# Nanobody variants against quinol monooxygenase YgiN

A helical arginine, flanked by small, nonpolar and acidic side chains, marked the binding site on the target, quinol monooxygenase YgiN from Actinomycetes.

Target sequence: MSVFVRARFEPLAGRRDDFVALARALTARAADEPGTLTYRWFGPDRGGYLVIEQYADSAAALAHNARCADLLAEVPRTATMVTAELYGPLGHDLLTWASAHPQVTTYPDLALVPSGSAAADPGPDDGAGQQ

Starting nanobody: EVKLVESGGGLVQPGGSLRLSCAASGFTFSDYTMAWYRQTPGKQRDLVADIFRVGMIFYGDSVKGRFTISRDNTKNTVYLQMNSLKPEDTAVYYCTATRSEADTLIEEEESWGQGTQVTVSS

Co-folded model of the target and the binder:
Amino acid sequence: MSVFVRARFEPLAGRRDDFVALARALTARAADEPGTLTYRWFGPDRGGYLVIEQYADSAAALAHNARCADLLAEVPRTATMVTAELYGPLGHDLLTWASAHPQVTTYPDLALVPSGSAAADPGPDDGAGQQ
Amino acid sequence: EVKLVESGGGLVQPGGSLRLSCAASGFTFSDYTMAWYRQTPGKQRDLVADIFRVGMIFYGDSVKGRFTISRDNTKNTVYLQMNSLKPEDTAVYYCTATRSEADTLIEEEESWGQGTQVTVSS
């Protein structure tokens, strides 16, 4: 079941073009990933950029992070991830990652039928979070 | 322990050229982003160039077209070729190494060399 990510990045002073180059490289990598269903950048808006990502499941999001780890690691040299929102059935690793990042918020699927589920407090960990 | 040793600085006339080298040890060189910074007397530190482990290269605006950064992962060395040098390029040049991991739970660390003096004077 799909996992969605929405994240906003604000380029560091003098590094905007460098950030856009990284975003293009990430997009090119994502195009070759079978579990990455959507990967699109938007902006600028007030100097910032927004990425919308969709993965087939939590494992596909982790696979994207692992495959793009070298590019993702360079993002902080060019931009700040100001906020990130993760949606859907997040796995343990994504929940753990998200809980370590105060700018990250998680939204599990809305339970629309009666259930015994008590998992009300997701300790989010998102390896799919953009930098 | 990360260790960075810069060399190749010196005195040069305006319009001249220098090639800086930075020999690195104590880490897996190919996992790091390498950069050159420069600092004038009075502690102003400016990014000169960086070269990501994926090969992407970025320059500060004041050196674009004149300086070229490169790396040799087999020799654990990063270079800065400086052409068309100007008096305003006078500074101590520092090599830096930053661990290039995805935004994870691992704390990132930036290491600095001792620096090499470049002086451009008529």
């Amino acid at each position: 079941m799909s996992v969605f990510v929405r994240a906003r990045f604000e380029p560091l002073a003098g590094r905007r073009d460098d950030f856009v180059a990284l975003a293009r490289a990430l997009t090119a990598r994502a195009a070759d990933e079978p579990g990455t269903l959507t990967y699109r950048w938007f902006g600028p808006d007030r100097g910032g950029y927004l990425v919308i990502e969709q993965y087939a499941d939590s494992a596909a999001a982790l696979a994207h992070n692992a495959r793009c780890a070298d590019l993702l690691a360079e993002v902080p040299r060019t931009a700040t991830m100001v906020t990130a929102e993760l949606y859907g059935p997040l796995g343990h690793d994504l929940l753990t990652w998200a809980s370590a990042h105060p700018q990250v918020t998680t939204y599990p699927d809305l339970a629309l039928v009666p259930s015994g589920s008590a998992a009300a407090d997701p300790g989010p960990d998102d390896g799919a979070g953009q930098q | 322990e990360v260790k960075l040793v810069e060399s190749g600085g010196g005195l040069v006339q305006p319009g001249g050229s220098l090639r800086l080298s930075c020999a690195a040890s104590g880490f897996t060189f190919s996992d790091y982003t390498m950069a050159w910074y420069r600092q004038t007397p009075g502690k102003q530190r400016d990014l000169v160039a960086d070269i990501f482990r994926v090969g992407m290269i970025f320059y500060g605006d004041s050196v674009k077209g004149r300086f070229t950064i490169s790396r040799d992962n087999t020799k654990n060395t990063v270079y800065l070729q400086m052409n068309s040098l100007k008096p305003e390029d006078t500074a101590v040049y520092y090599c830096t190494a930053t661990r290039s991991e995805a935004d994870t739970l691992i704390e990132e660390e930036e290491s600095w060399g001792q620096g090499t003096q470049v002086t451009v004077s008529s």

Numbering runs sequentially along each chain and follows no antibody scheme. All structures and binding outcomes here were computed, and would need experiments to confirm them.

That arginine, target R77, initially met binder T33, D50 and T98. Each variant carried edits to the binder and was compared with the parent sequence, the best design up to that point.

## 1. D50E + R53D + E101Q

D50E + R53D + E101Q ranked worse and could not be placed reliably. In CDR2, D50 had formed salt bridges with target R15 and R77, and R53 had rested against target D70, while E101 in CDR3 only grazed target A73. A longer acid at 50 or a negative charge near target D70 may have been responsible.

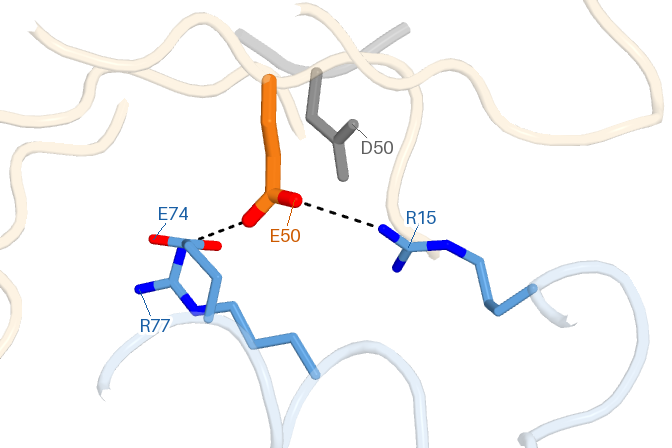
D50E is shown with target R15, E74 and R77, with the old side chain gray, the new one orange and target residues blue. Throughout, dashed lines are the polar contacts of just the one model drawn; some don't hold up in repeat predictions, and the text doesn't count them.

## 2. D103N

D103N was predicted to be harmful. In CDR3, D103 had made a backbone hydrogen bond to target W97. Asparagine has the same backbone, so that contact did not explain why the binding geometry became uncertain.

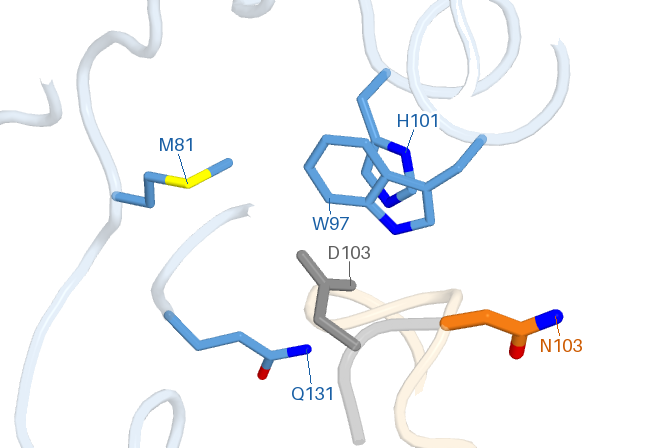
D103N is laid onto the parent's pose, with target M81, W97, H101 and Q131.

## 3. F52M + T98L

With F52M + T98L, the nanobody was predicted to bind more weakly. The F52 ring in CDR2 had lain against target L22 and E74, and T98 in CDR3 had hydrogen-bonded to target R77. No dependable complex emerged, perhaps through loss of the ring or a poor fit of leucine.

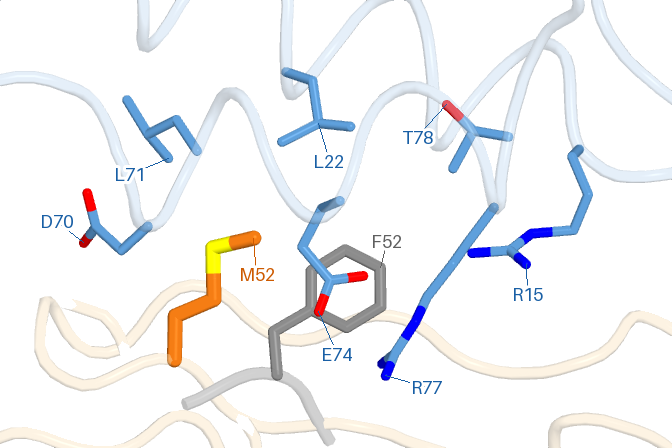
F52M appears among target R15, L22, D70, L71, E74, R77 and T78.

## 4. D50W

D50W was predicted to be deleterious, and left the binder's placement unresolved. A bulky, neutral ring could not reproduce the salt bridges to target R15 and R77, suggesting that these arginines favored a compact acid.

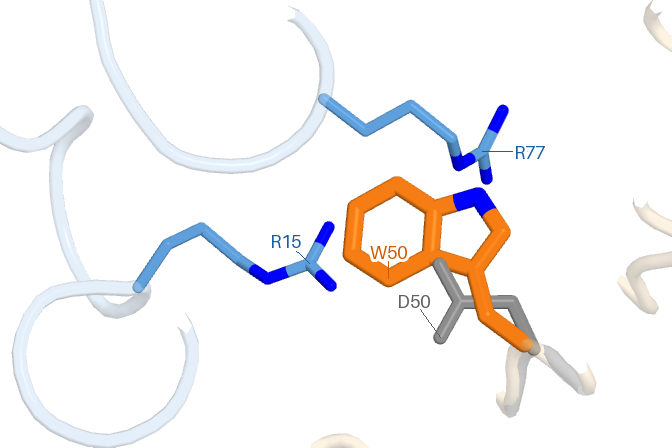
D50W is overlaid on the parent's pose, with target R15 and R77.

## 5. M56Y + A102W + T104Y

M56Y + A102W + T104Y ranked worse, with no trustworthy model of the complex. M56 in CDR2 had touched target A21 and L22. In CDR3, A102 had met target A69, and T104 had brushed target W97 and H101. Any of the new rings might have crowded the interface.

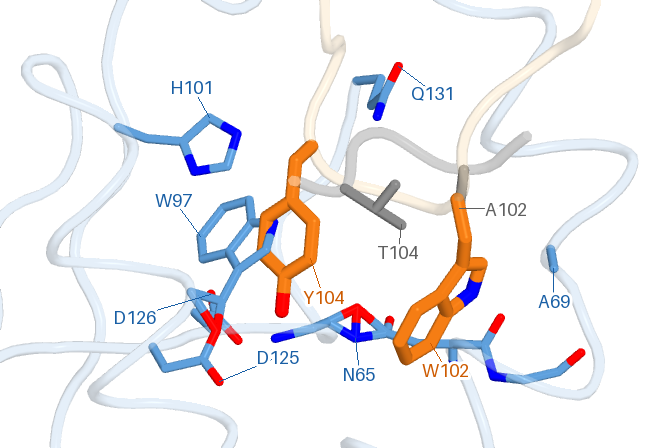
A102W + T104Y is laid onto the parent's pose, with target residues including N65, A66, A69, W97 and H101.

## 6. E107I

The E107I variant was predicted to bind far more tightly and became the parent sequence. The CDR3 glutamate had lacked a steady partner, whereas isoleucine settled against target P76 and R77. Its branched hydrocarbon probably suited the proline ring and the arginine's nonpolar stem. Binder F52 also traded target L22 for R77, and binder D103 gained a backbone hydrogen bond to target H101.

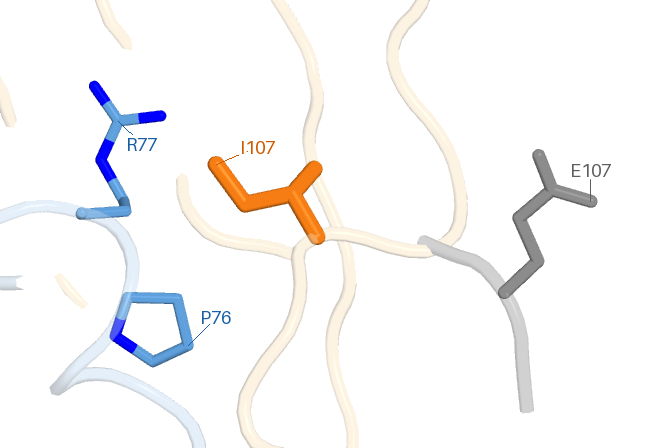
E107I is shown with target P76 and R77, the old binder laid onto the new pose.

## 7. M56L + I106E

M56L + I106E was predicted to be very harmful. M56 had lain along target A21, L22 and A25, while I106 in CDR3 had skimmed target P76. The new contacts were too uncertain to read. Leucine's shorter reach or the added charge could have contributed.

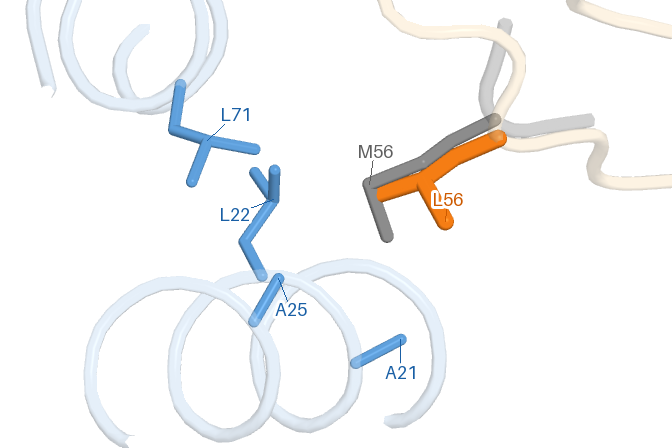
M56L is drawn with target A21, L22, A25 and L71.

## 8. V54I

V54I ranked worse. Both side chains at this CDR2 position touched target D70 and L71. Binder T98 gained close contact with target R77, but framework Y37 lost its hydrogen bond to that arginine, and binder R53 lost its backbone hydrogen bond to target E74. The extra carbon may have nudged the interface out of alignment.

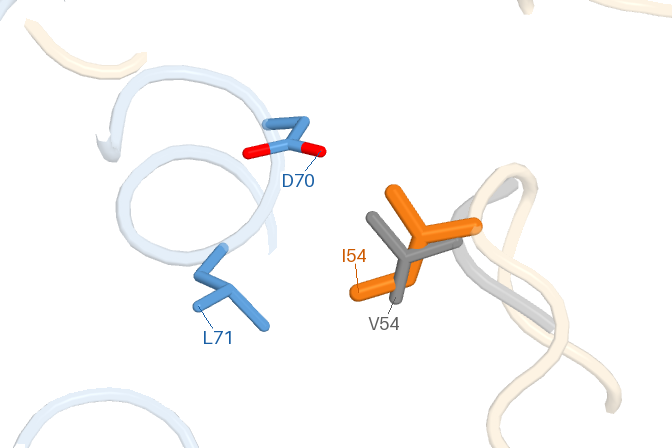
V54I is shown beside target D70 and L71.

## 9. T98I + E101D + D103Y

T98I + E101D + D103Y was predicted to be beneficial, and all three CDR3 edits were carried forward. I98 leaned on target R77 where threonine had hydrogen-bonded, and D101 still only grazed target A73. Y103 kept the backbone bond to target W97, though not to H101, and added packing against the tryptophan. That aromatic contact plausibly helped, but no edit was isolated.

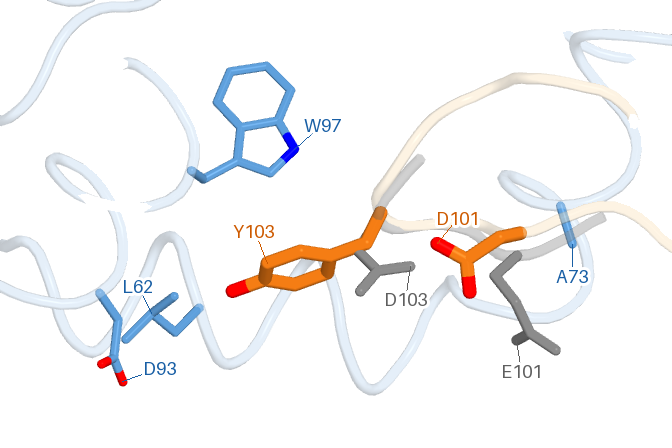
D103Y + E101D appears with target L62, A73, D93 and W97.

## 10. I98W + R99Y

Tighter binding was predicted for I98W + R99Y, which became the parent sequence. W98 lay against target R77 as isoleucine had, while neither residue at binder position 99 had a lasting target contact. An aromatic face can attract an arginine's positive charge, which may explain the gain, although R99Y could have acted indirectly.

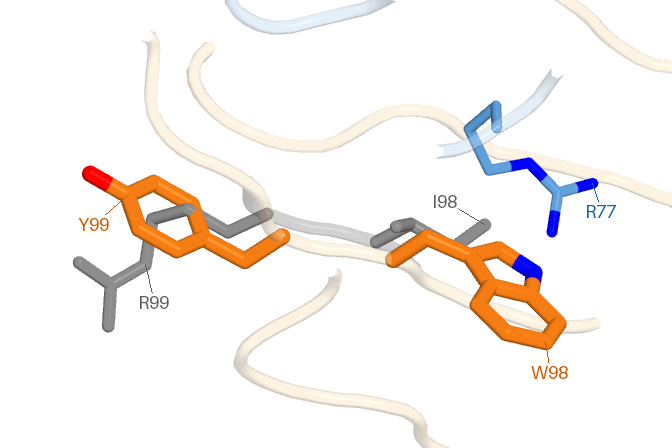
I98W + R99Y is shown with target R77.

## 11. W98T + Y103E

W98T + Y103E ranked worse. T98 restored a hydrogen bond to target R77 in place of the ring contact. Y103 had both pressed against and backbone-bonded to target W97 and H101, but E103 kept only the bond to the tryptophan. Losing aromatic surface at either position was a likely cost.

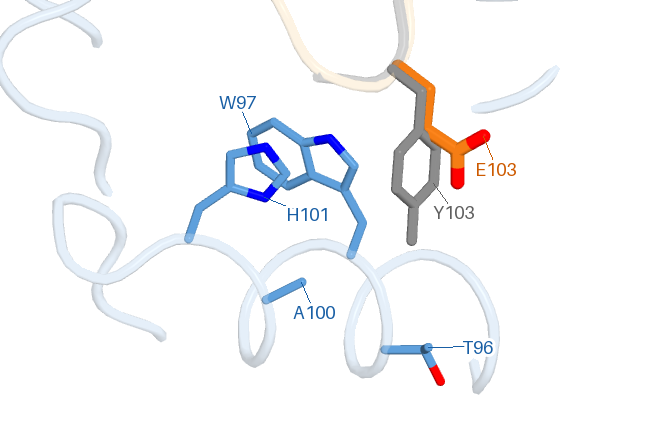
Y103E is drawn with target T96, W97, A100 and H101.

## 12. V54H + M56L + I107W

Much weaker binding was predicted for V54H + M56L + I107W, and no reliable arrangement emerged. V54 had contacted target D70 and L71, M56 target A21 and L22, and I107 target P76 and R77. The rings may have been too large, though M56L, shared with variant 7, was also a suspect.

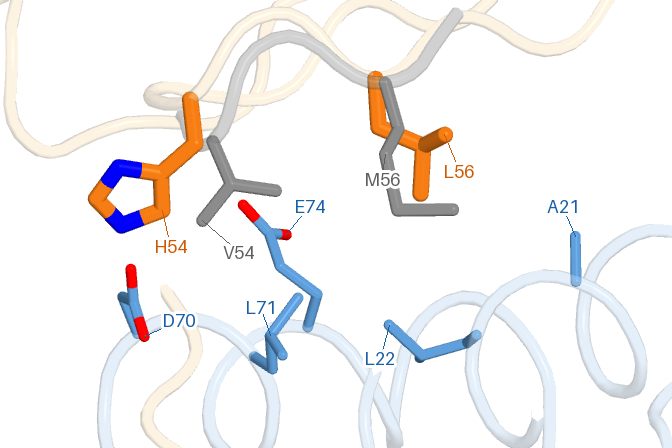
M56L + V54H is overlaid on the parent's pose, with target A21, L22, D70, L71 and E74.

## 13. A102I

A102I was predicted to be deleterious. Isoleucine kept alanine's contacts with target A69 and L72 and also reached N65. However, binder Y103 no longer lay against target H101, and binder T104 and R53 lost hydrogen bonds to target H101 and A73, respectively. The added bulk seemed to displace neighboring parts of the interface.

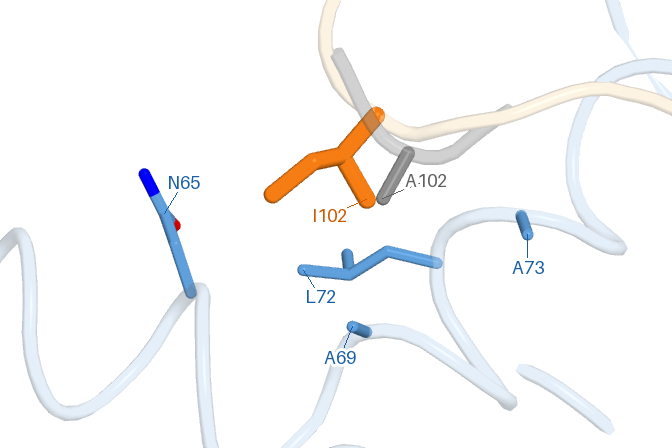
A102I appears among target N65, A69, L72 and A73.

## 14. W98K

W98K ranked far worse. Lysine still touched target R77, but put a positive charge beside it where the ring had been. Repulsion probably contributed, and the hydrogen bonds from binder Y37 to target R77 and from binder R53 to target A73 disappeared.

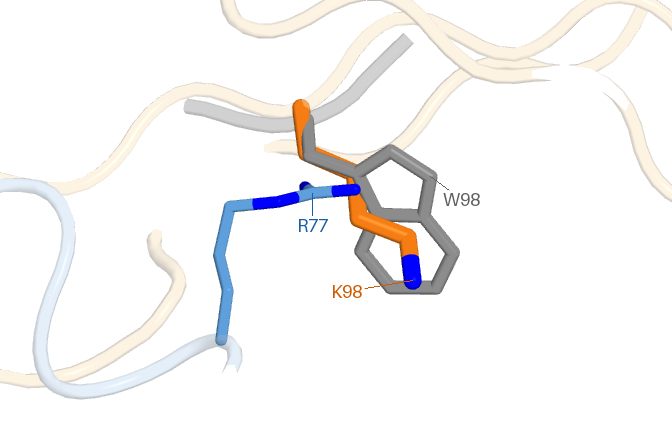
W98K is shown beside target R77.

## 15. V54I + W98T + Y103A

V54I + W98T + Y103A was predicted to be strongly deleterious. I54 stayed against target D70 and L71, and T98 replaced the ring contact on target R77 with a hydrogen bond. A103 kept only its backbone bond to target W97, giving up tyrosine's coverage of W97 and H101. Removing both rings may have compounded the cost seen with V54I alone.

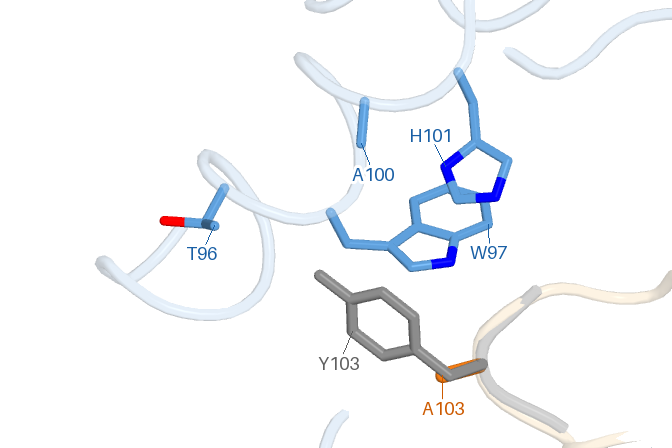
Y103A is drawn with target T96, W97, A100 and H101.

## 16. W98Y

W98Y was predicted to be neutral, and the parent sequence kept W98. Tyrosine also rested on target R77, suggesting that either ring could serve. Binder T104 lost its backbone hydrogen bond to target H101 without an evident net penalty.

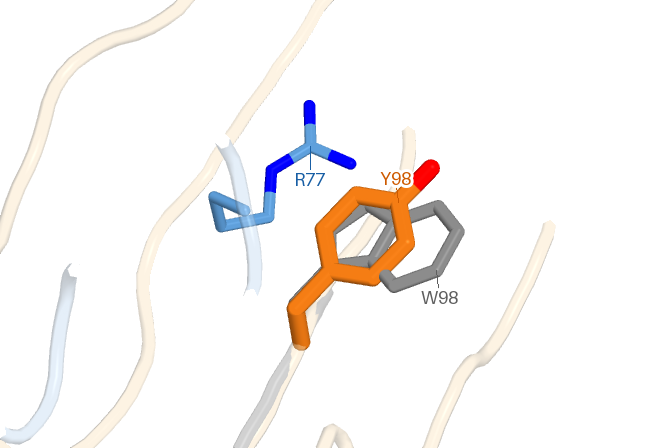
W98Y appears with target R77.

## 17. R53Y

The R53Y variant was predicted to bind far more weakly. Arginine had formed a salt bridge with target E74 and a hydrogen bond to the target A73 backbone. Tyrosine lost both, though it kept the backbone bond to target E74, bonded to the target D70 backbone and touched all three residues. Binder V54 also parted from target L71. The new contacts apparently could not make up for the charge pair.

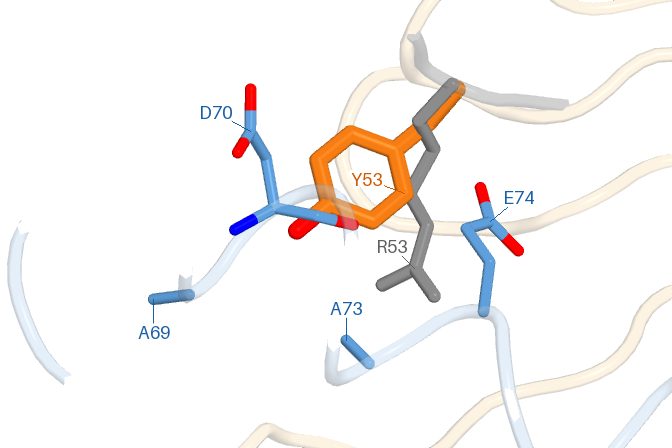
R53Y is shown among target A69, D70, A73 and E74.

## The best design and what the predictions favor

Variant 10 was the best overall. It carried T98W + R99Y + E101D + D103Y + E107I, ranked far better than the start and had a confidently predicted interface.

Final sequence: EVKLVESGGGLVQPGGSLRLSCAASGFTFSDYTMAWYRQTPGKQRDLVADIFRVGMIFYGDSVKGRFTISRDNTKNTVYLQMNSLKPEDTAVYYCTAWYSDAYTLIIEEESWGQGTQVTVSS

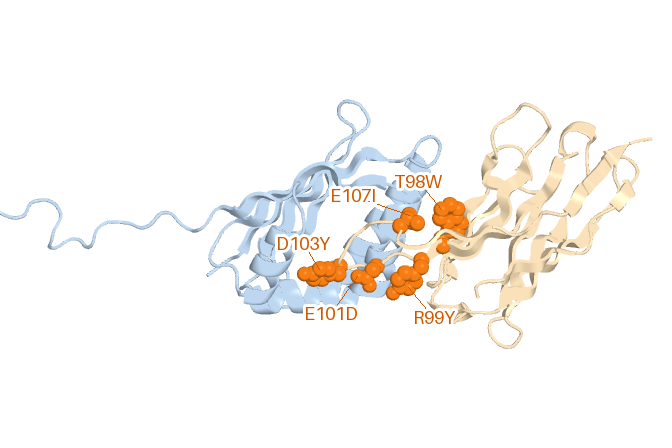
The whole final complex shows the target in pale blue and the binder in pale orange, with side chains that differ from the start as orange spheres.

The predictions favored surrounding target R77 with complementary binder side chains: aspartate at 50, which also reached target R15, a hydrogen-bonding Y37, tryptophan or tyrosine at 98, and isoleucine at 107, which also covered target P76. They favored binder R53 opposite target E74, and compact side chains at binder V54 and A102. Binder Y103 against target W97 and H101 looked useful, as did binder F52 and M56, although that evidence came from combined edits.

The changes to avoid, by these predictions, were a positive charge at 98, an aromatic ring in place of the charge at 50 or 53, and extra bulk at 54 or 102, even where the larger side chain touched more of the target.